Redesigning a three-helix minibinder against the DUF1858 domain-containing protein of Zhenpiania hominis

Target, the DUF1858 domain-containing protein: MKKITREMLVCDILDINPQLEEIFIAHGMNCMGCPGSNAETLADAAEGHDVDLKKLLEDLNKANEFQA
Starting binder, a minibinder of 79 residues: SSWSERLVAKVVRELRKNGVSEKTIKEAEATARSWIRELKAYIRRKNKDASPKEIRAMVVRIFRKMAKRLIRKIIAAQQ

Computed backbone of the complex, before any changes:
Amino acid sequence: MKKITREMLVCDILDINPQLEEIFIAHGMNCMGCPGSNAETLADAAEGHDVDLKKLLEDLNKANEFQA
Amino acid sequence: SSWSERLVAKVVRELRKNGVSEKTIKEAEATARSWIRELKAYIRRKNKDASPKEIRAMVVRIFRKMAKRLIRKIIAAQQ
């Protein structure tokens, strides 16, 4: 199963597993309403939204591995 | 520009092919145009030395993924 990393673009993460959008929303990141975020790395998008990157990464990887 | 209009036309065609109402198609068209505009601005700011062709390639790559998700959500919402 592909591990999600801080260097991956948000759009690429969502293309791999669209169900992860729920995780972004839970952290306060509405990627459909913010097209610039889709062009950002996960790290940059989290910083721009004042989101805890470590927690976001943990939640994304847990959800992605569970769906495998 | 003509490449951005072609991207929007593809979204419209896919929605129409799937029986989406013209009202919803018009809303999606406006959204798509707004996204392309915003992506161009963002990518230019972050890539000051990039050529117009490089900017286009980046916009196209990212927009296609966003459009795919939008189309899927619209079609699913027709239930």
């Amino acid at each position: 199963m592909k591990k999600i990393t801080r260097e991956m673009l948000v759009c690429d993460i969502l293309d791999i597993n669209p169900q992860l959008e729920e995780i972004f929303i839970a952290h306060g990141m509405n990627c459909m309403g913010c097209p610039g975020s889709n062009a950002e790395t996960l790290a940059d998008a989290a910083e721009g939204h004042d989101v805890d990157l470590k927690k976001l990464l943990e939640d994304l990887n847990k959800a992605n591995e569970f769906q495998a | 520009s003509s490449w951005s209009e072609r991207l929007v036309a593809k979204v419209v065609r896919e929605l129409r092919k799937n029986g989406v109402s013209e009202k919803t198609i018009k809303e999606a068209e406006a959204t798509a145009r707004s996204w392309i505009r915003e992506l161009k601005a963002y990518i230019r700011r972050k890539n000051k030395d990039a050529s117009p062709k490089e900017i286009r390639a980046m916009v196209v790559r990212i927009f296609r993924k966003m459009a795919k998700r939008l189309i899927r959500k619209i079609i699913a919402a027709q239930q």

The target may be a single domain of a longer protein. The surface used here combines two kinds of chemistry. One part is acidic, with Asp12, Asp15 and Glu21 of the target. The other is mostly nonpolar, with target residues Leu9, Cys11, Leu14, Met32, Pro35 and Ala39, bordered by Gly36, Asn38 and Glu40.

The binder meets this surface with its second and third helices. From helix 2, binder residues Trp35, Glu38 and Leu39 lie against the target's Pro35, Trp35 also reaches Met32, and Tyr42 covers Gly36, Ala39 and Glu40. From helix 3, Arg61, Lys65, Lys68 and Lys73 form salt bridges with the target's acids, Ile62 and Met66 fill the nonpolar part, and Arg69 rests on Leu14.

Every structure and every outcome below is a model's prediction, not a measurement, so real binding could turn out differently. Each variant is built on the incumbent, meaning the best design so far, and is compared with it.

The first variant is p.Arg61Tyr + p.Arg64Glu, both in helix 3 of the binder. Arg61 forms a salt bridge with the target's Asp12, while Arg64 has no lasting contact with the target. Predicted binding is improved, and this variant becomes the incumbent. Tyr61 now lies against the target's Cys11 and Asp12 and hydrogen-bonds to Asp12; Glu64 still touches nothing steadily. Tyrosine may suit this spot because its ring covers nonpolar surface while its hydroxyl keeps a polar link to the acid. The two mutations came together, however, so their shares cannot be separated.

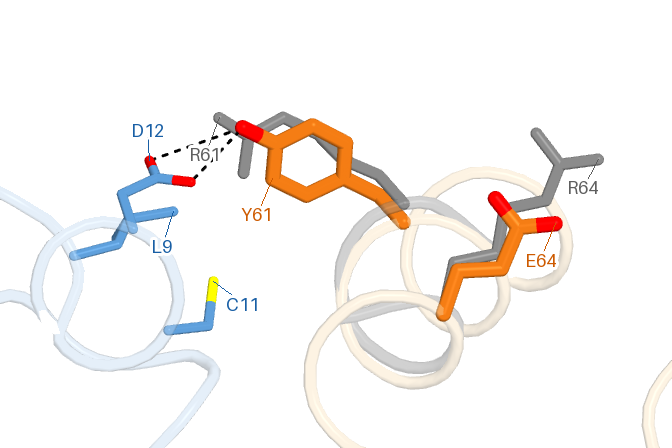
Close-up of p.Arg61Tyr + p.Arg64Glu, with the old side chains in gray, the new ones in orange and the target's Leu9, Cys11 and Asp12 in blue. These views use one predicted model apiece and draw its polar contacts as dashes; only those that persist from model to model count as bonds in the text.

Next comes p.Met66Ala, also in helix 3. In the incumbent, Met66 fills space against the target's Pro35 and Asn38. The variant scores far below the incumbent, which stays in place. The model no longer settles on one way for the two proteins to dock, so no contacts can be read for Ala66. A plausible reason is size: alanine is too short to replace the nonpolar bulk of methionine.

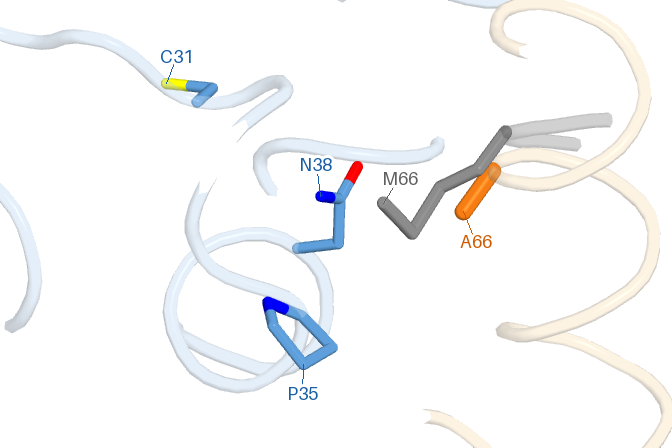
Close-up of p.Met66Ala, with the target's Cys31, Pro35 and Asn38.

The variant p.Tyr61Phe keeps the aromatic ring at position 61 and removes only the hydroxyl. The tyrosine it replaces contacts the target's Cys11 and Asp12 and hydrogen-bonds to Asp12. The mutation is computed to be strongly unfavorable, and Tyr61 is retained. Again the docking is too uncertain to assign contacts. Since phenylalanine cannot make the side-chain hydrogen bond, the likely inference is that a ring alone is not enough beside this acid.

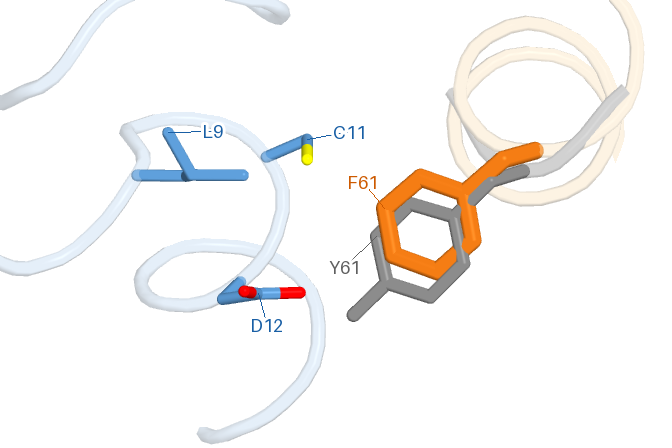
Close-up of p.Tyr61Phe, with the target's Leu9, Cys11 and Asp12.

Two positions change in p.Glu38Asp + p.Tyr61Met. On helix 2, Glu38 of the binder lies against the target's Pro35; on helix 3, Tyr61 has the contacts just described. Predicted binding is greatly reduced, so neither mutation is carried forward. Asp38 only grazes Pro35, and Met61 has slight contact with the target's Leu9 in place of Cys11 and Asp12. Methionine offers no hydrogen-bonding group like tyrosine's hydroxyl, which may contribute, but this pair does not show how much each mutation costs.

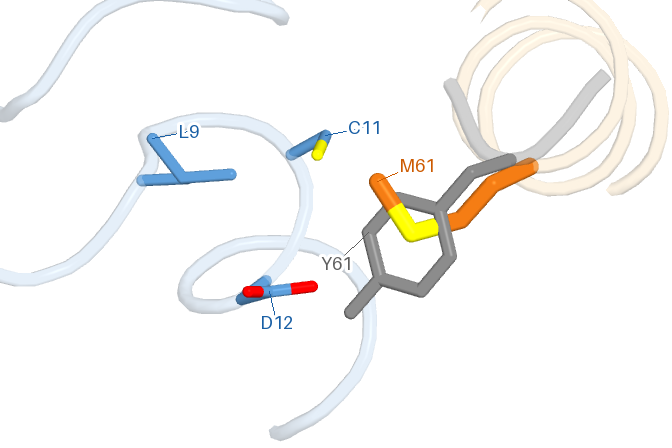
Close-up of p.Tyr61Met from the double variant, with the target's Leu9, Cys11 and Asp12.

In p.Tyr61Val, a small branched nonpolar side chain replaces the tyrosine that touches Cys11 and Asp12 of the target. The variant scores far below the incumbent, which is kept. Val61 makes no steady contact with the target. It lacks both the reach and the polar group of tyrosine, which probably explains the loss.

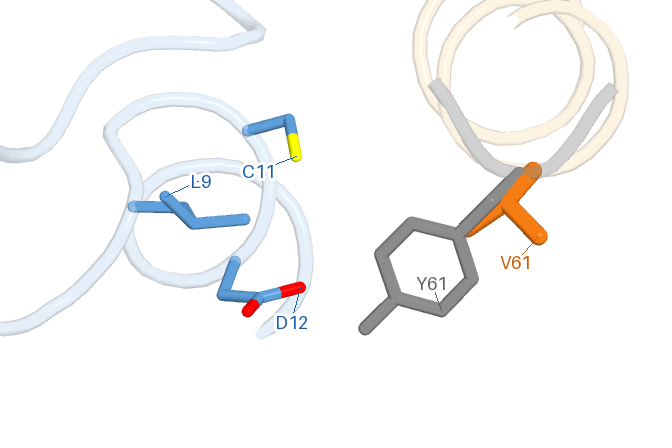
Close-up of p.Tyr61Val, with the target's Leu9, Cys11 and Asp12.

The variant p.Tyr61Asn tries the opposite character at the same site: polar, but small and without a ring. It replaces the same packing on Cys11 and Asp12 and the same hydrogen bond to Asp12. Here too predicted binding is sharply reduced, and the incumbent does not change. Asn61 holds no steady contact, and the neighboring binder residue Lys65 loses its salt bridge with the target's Asp15. Polarity without tyrosine's size seems insufficient.

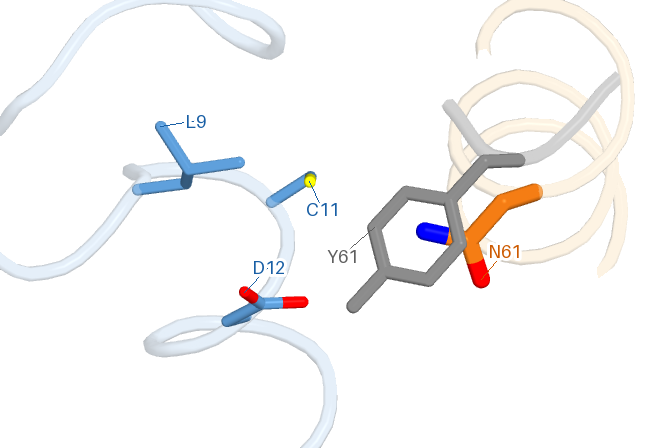
Close-up of p.Tyr61Asn, with the target's Leu9, Cys11 and Asp12.

Farther along helix 3, p.Arg69Glu reverses a charge. Arg69 of the binder lies on the target's Leu14 and hydrogen-bonds to Asn38. The mutation is computed to be highly unfavorable, and Arg69 stays. Glu69 touches the target's Met32 but sits near Glu21, another negative charge. Repulsion between the two acids is the likely problem, along with the loss of the arginine's contacts.

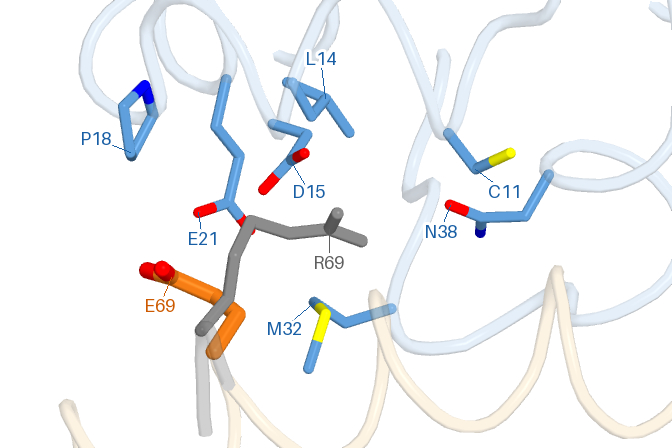
Close-up of p.Arg69Glu, with the target's Cys11, Leu14, Asp15, Pro18, Glu21, Met32 and Asn38.

The variant p.Lys65His concerns a binder lysine that packs against the target's Cys11 and Asp15 and forms salt bridges with both Asp12 and Asp15. Its predicted binding falls far short of the incumbent's, so Lys65 remains. His65 still packs on Cys11 and Asp15, but both salt bridges are gone, even though Arg69 gains contact with Met32. Histidine is shorter than lysine and often uncharged near neutral pH, so it is probably a poor substitute between two acids.

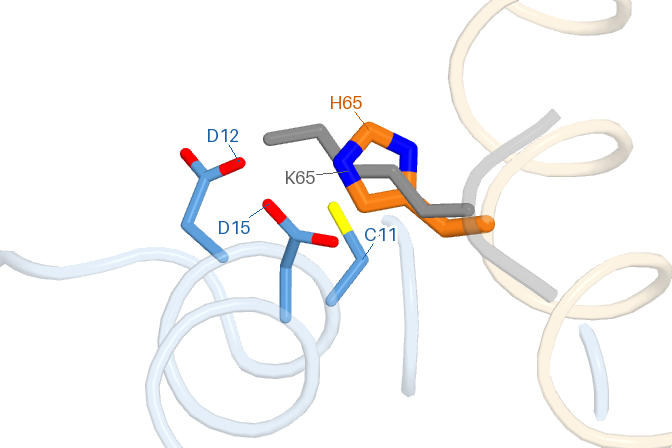
Close-up of p.Lys65His, with the target's Cys11, Asp12 and Asp15.

On helix 2, p.Tyr42His replaces a binder tyrosine that packs on the target's Gly36, Ala39 and Glu40 and hydrogen-bonds to Glu40. Predicted binding is improved, and this variant is the new incumbent. His42 keeps its contacts with Gly36 and Glu40, including the hydrogen bond to Glu40, and adds one to the backbone of Gly36. It gives up Ala39, which the binder's Ile43 now covers. The extra polar link from a smaller ring may account for the gain.

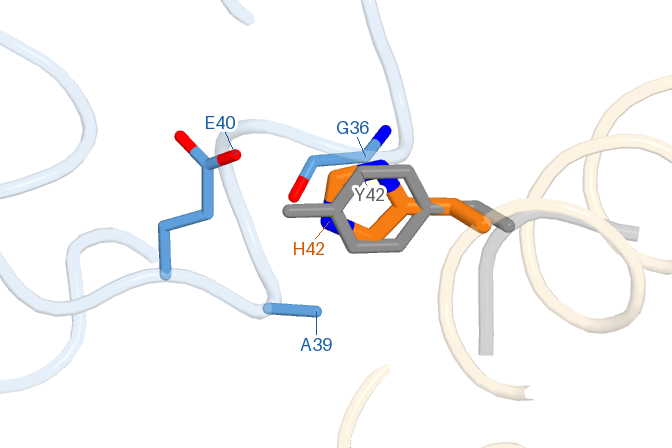
Close-up of p.Tyr42His, with the target's Gly36, Ala39 and Glu40.

With His42 in place, p.Arg69Lys tests a substitution that preserves positive charge. Arg69 now packs on the target's Leu14 and forms a salt bridge with Glu21. The variant nevertheless scores far below the incumbent, and arginine is kept. Lys69 retains the salt bridge, touches Glu21 and Met32, and hydrogen-bonds to the backbone of Pro18, but leaves Leu14. Elsewhere, the binder's Trp35 loses a hydrogen bond to the backbone of Met32, and His42 loses its bond to Glu40. Charge alone therefore seems not to be enough here, though these contacts do not fully explain so large a drop.

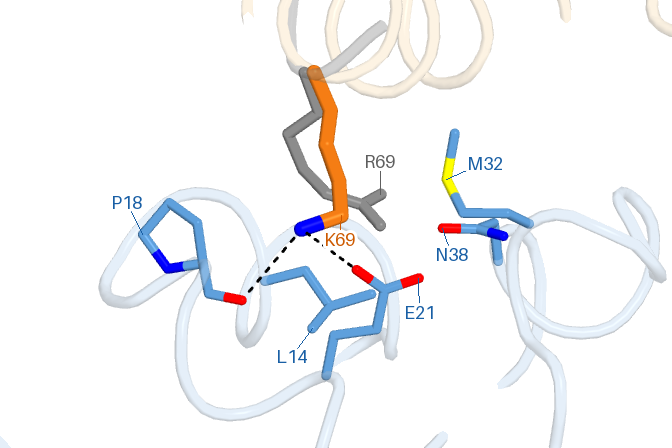
Close-up of p.Arg69Lys, with the target's Leu14, Pro18, Glu21, Met32 and Asn38.

The variant p.Ile62Val trims a nonpolar binder side chain that contacts the target's Cys11, Asn38 and Ala39. It scores above the incumbent and replaces it. Val62 touches the same three residues, so the contact pattern does not explain the gain. A slightly smaller side chain may simply fit more comfortably.

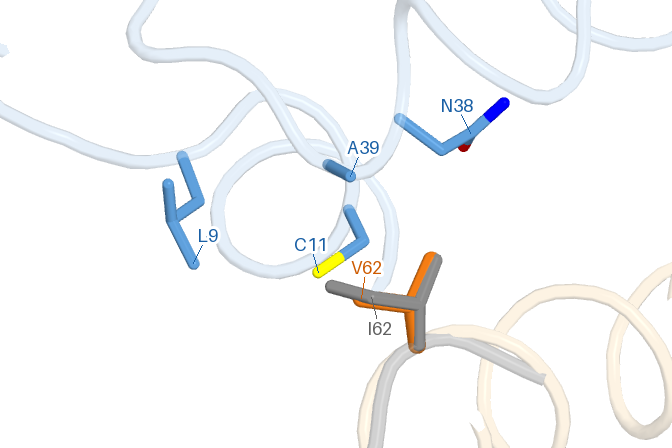
Close-up of p.Ile62Val, with the target's Leu9, Cys11, Asn38 and Ala39.

Next, p.Tyr61Leu + p.Arg69Gly changes two helix 3 positions at once. Tyr61 packs on Cys11 and Asp12 of the target and hydrogen-bonds to Asp12; Arg69 packs on Leu14 and pairs with Glu21. Predicted binding is severely reduced, and the incumbent stands. Neither Leu61 nor Gly69 keeps a steady contact, and Lys65 again loses its salt bridge with Asp15. Leucine lacks the hydroxyl and glycine has no side chain to reach with, but the variant cannot divide the loss between them.

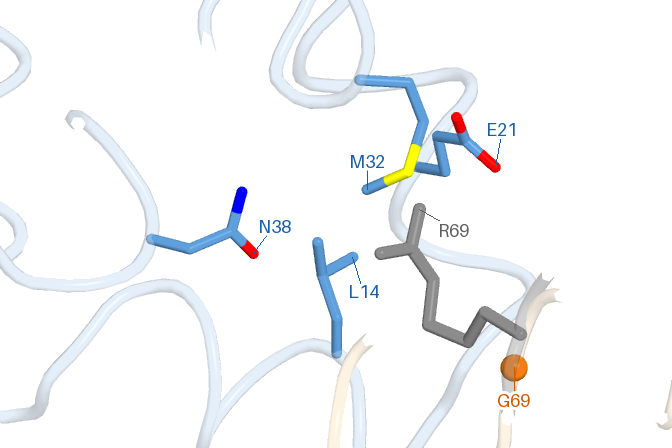
Close-up of p.Arg69Gly from the double variant, with the target's Leu14, Glu21, Met32 and Asn38.

The variant p.Glu38Ala shortens the helix 2 residue that lies against the target's Pro35 and removes its charge. Predicted binding is essentially unchanged, and the incumbent is retained. Ala38 still touches Pro35, which suggests that the glutamate's charge adds little there.

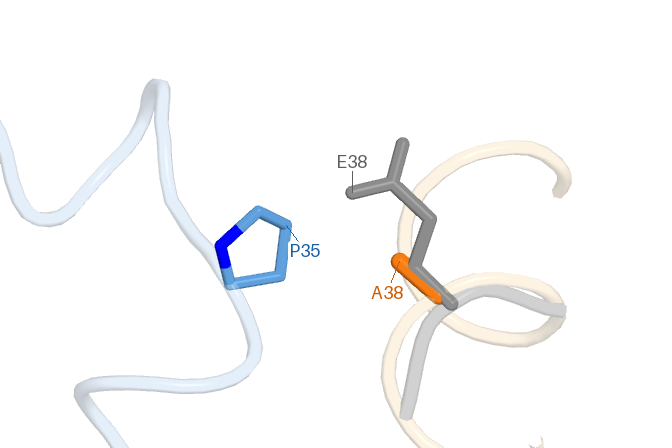
Close-up of p.Glu38Ala, with the target's Pro35.

At the same position, p.Glu38Met puts a long nonpolar side chain where Glu38 meets Pro35. The variant scores about level with the incumbent, so Glu38 is kept once more. Met38 also rests on Pro35, and the extra nonpolar length appears to bring no clear benefit.

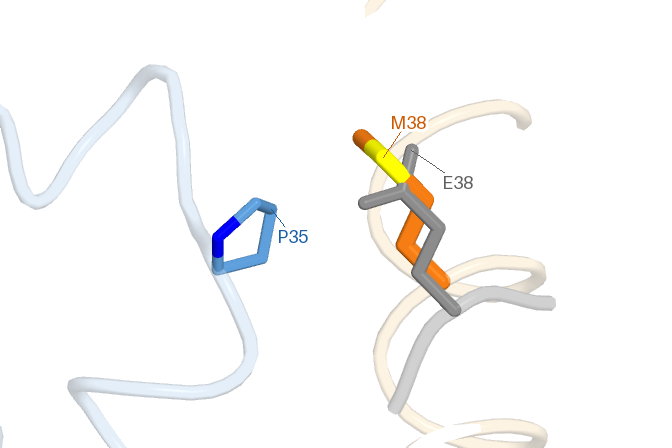
Close-up of p.Glu38Met, with the target's Pro35.

The variant p.Leu70Gln makes a nonpolar helix 3 residue polar. Leu70 of the binder has only marginal contact with the target's Met32. The prediction shows no real difference, and the incumbent remains. Gln70 has the same marginal contact, consistent with a position that contributes little directly.

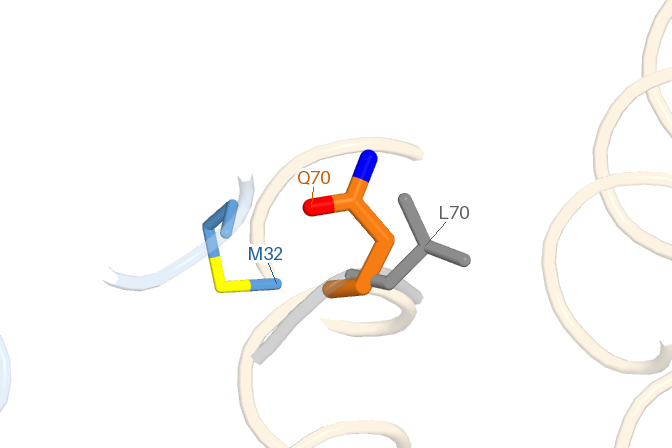
Close-up of p.Leu70Gln, with the target's Met32.

Finally, p.Val62Ser + p.Leu70Phe combines a polar replacement for Val62, which packs on the target's Cys11, Asn38 and Ala39, with a larger aromatic one for Leu70, which scarcely reaches Met32. Predicted binding is reduced, and neither mutation is adopted. Ser62 touches the same three residues, Phe70 is still marginal, and Tyr61 gains contact with Leu9. The contacts do not account for the decline. Serine's polarity may suit this nonpolar pocket less well, but the effect of Phe70 is not isolated.

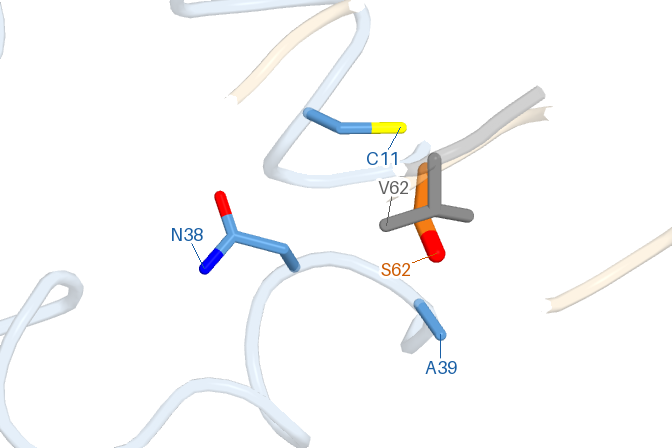
Close-up of p.Val62Ser from the double variant, with the target's Cys11, Asn38 and Ala39.

The best design overall is therefore the incumbent reached with p.Ile62Val. It carries p.Arg61Tyr + p.Arg64Glu + p.Tyr42His + p.Ile62Val relative to the start, and its predicted binding is far better than the starting design's.

Final binder: SSWSERLVAKVVRELRKNGVSEKTIKEAEATARSWIRELKAHIRRKNKDASPKEIRAMVVYVFEKMAKRLIRKIIAAQQ

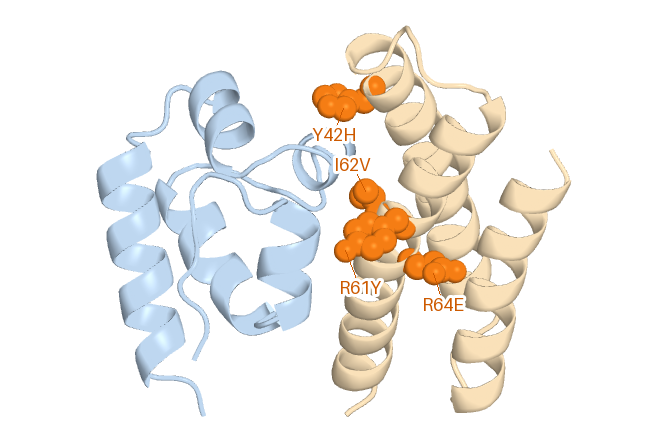
The whole final complex, with the target in pale blue, the binder in pale orange and the side chains that differ from the start as orange spheres.

What does this target want from a binder? The predictions favor a helix 3 that matches its acids while filling the nonpolar surface between them. Position 61 favors tyrosine, which combines a ring with a hydroxyl near Asp12; Phe, Val and Asn each fare much worse alone, and Met and Leu do so in pairs. Position 65 favors lysine between Asp12 and Asp15. Position 69 favors arginine, near Leu14 and Glu21: an acid there is strongly disfavored, and even lysine falls well short.

The nonpolar contacts matter too. Position 66 favors methionine's bulk over alanine, and position 62 favors valine over isoleucine, with serine doubtful because it was tested only alongside another mutation. On helix 2, position 42 favors histidine over tyrosine beside Gly36 and Glu40. Position 38 tolerates Glu, Ala or Met against Pro35, and position 70 accepts Leu or Gln. Binder residues Trp35, Leu39, Lys68 and Lys73 also contact the target in the final model, but none was varied, so their importance remains untested. The main things to avoid are negative charge near Glu21, loss of the lysine between the two aspartates, and small side chains where Tyr61 and Met66 fill space.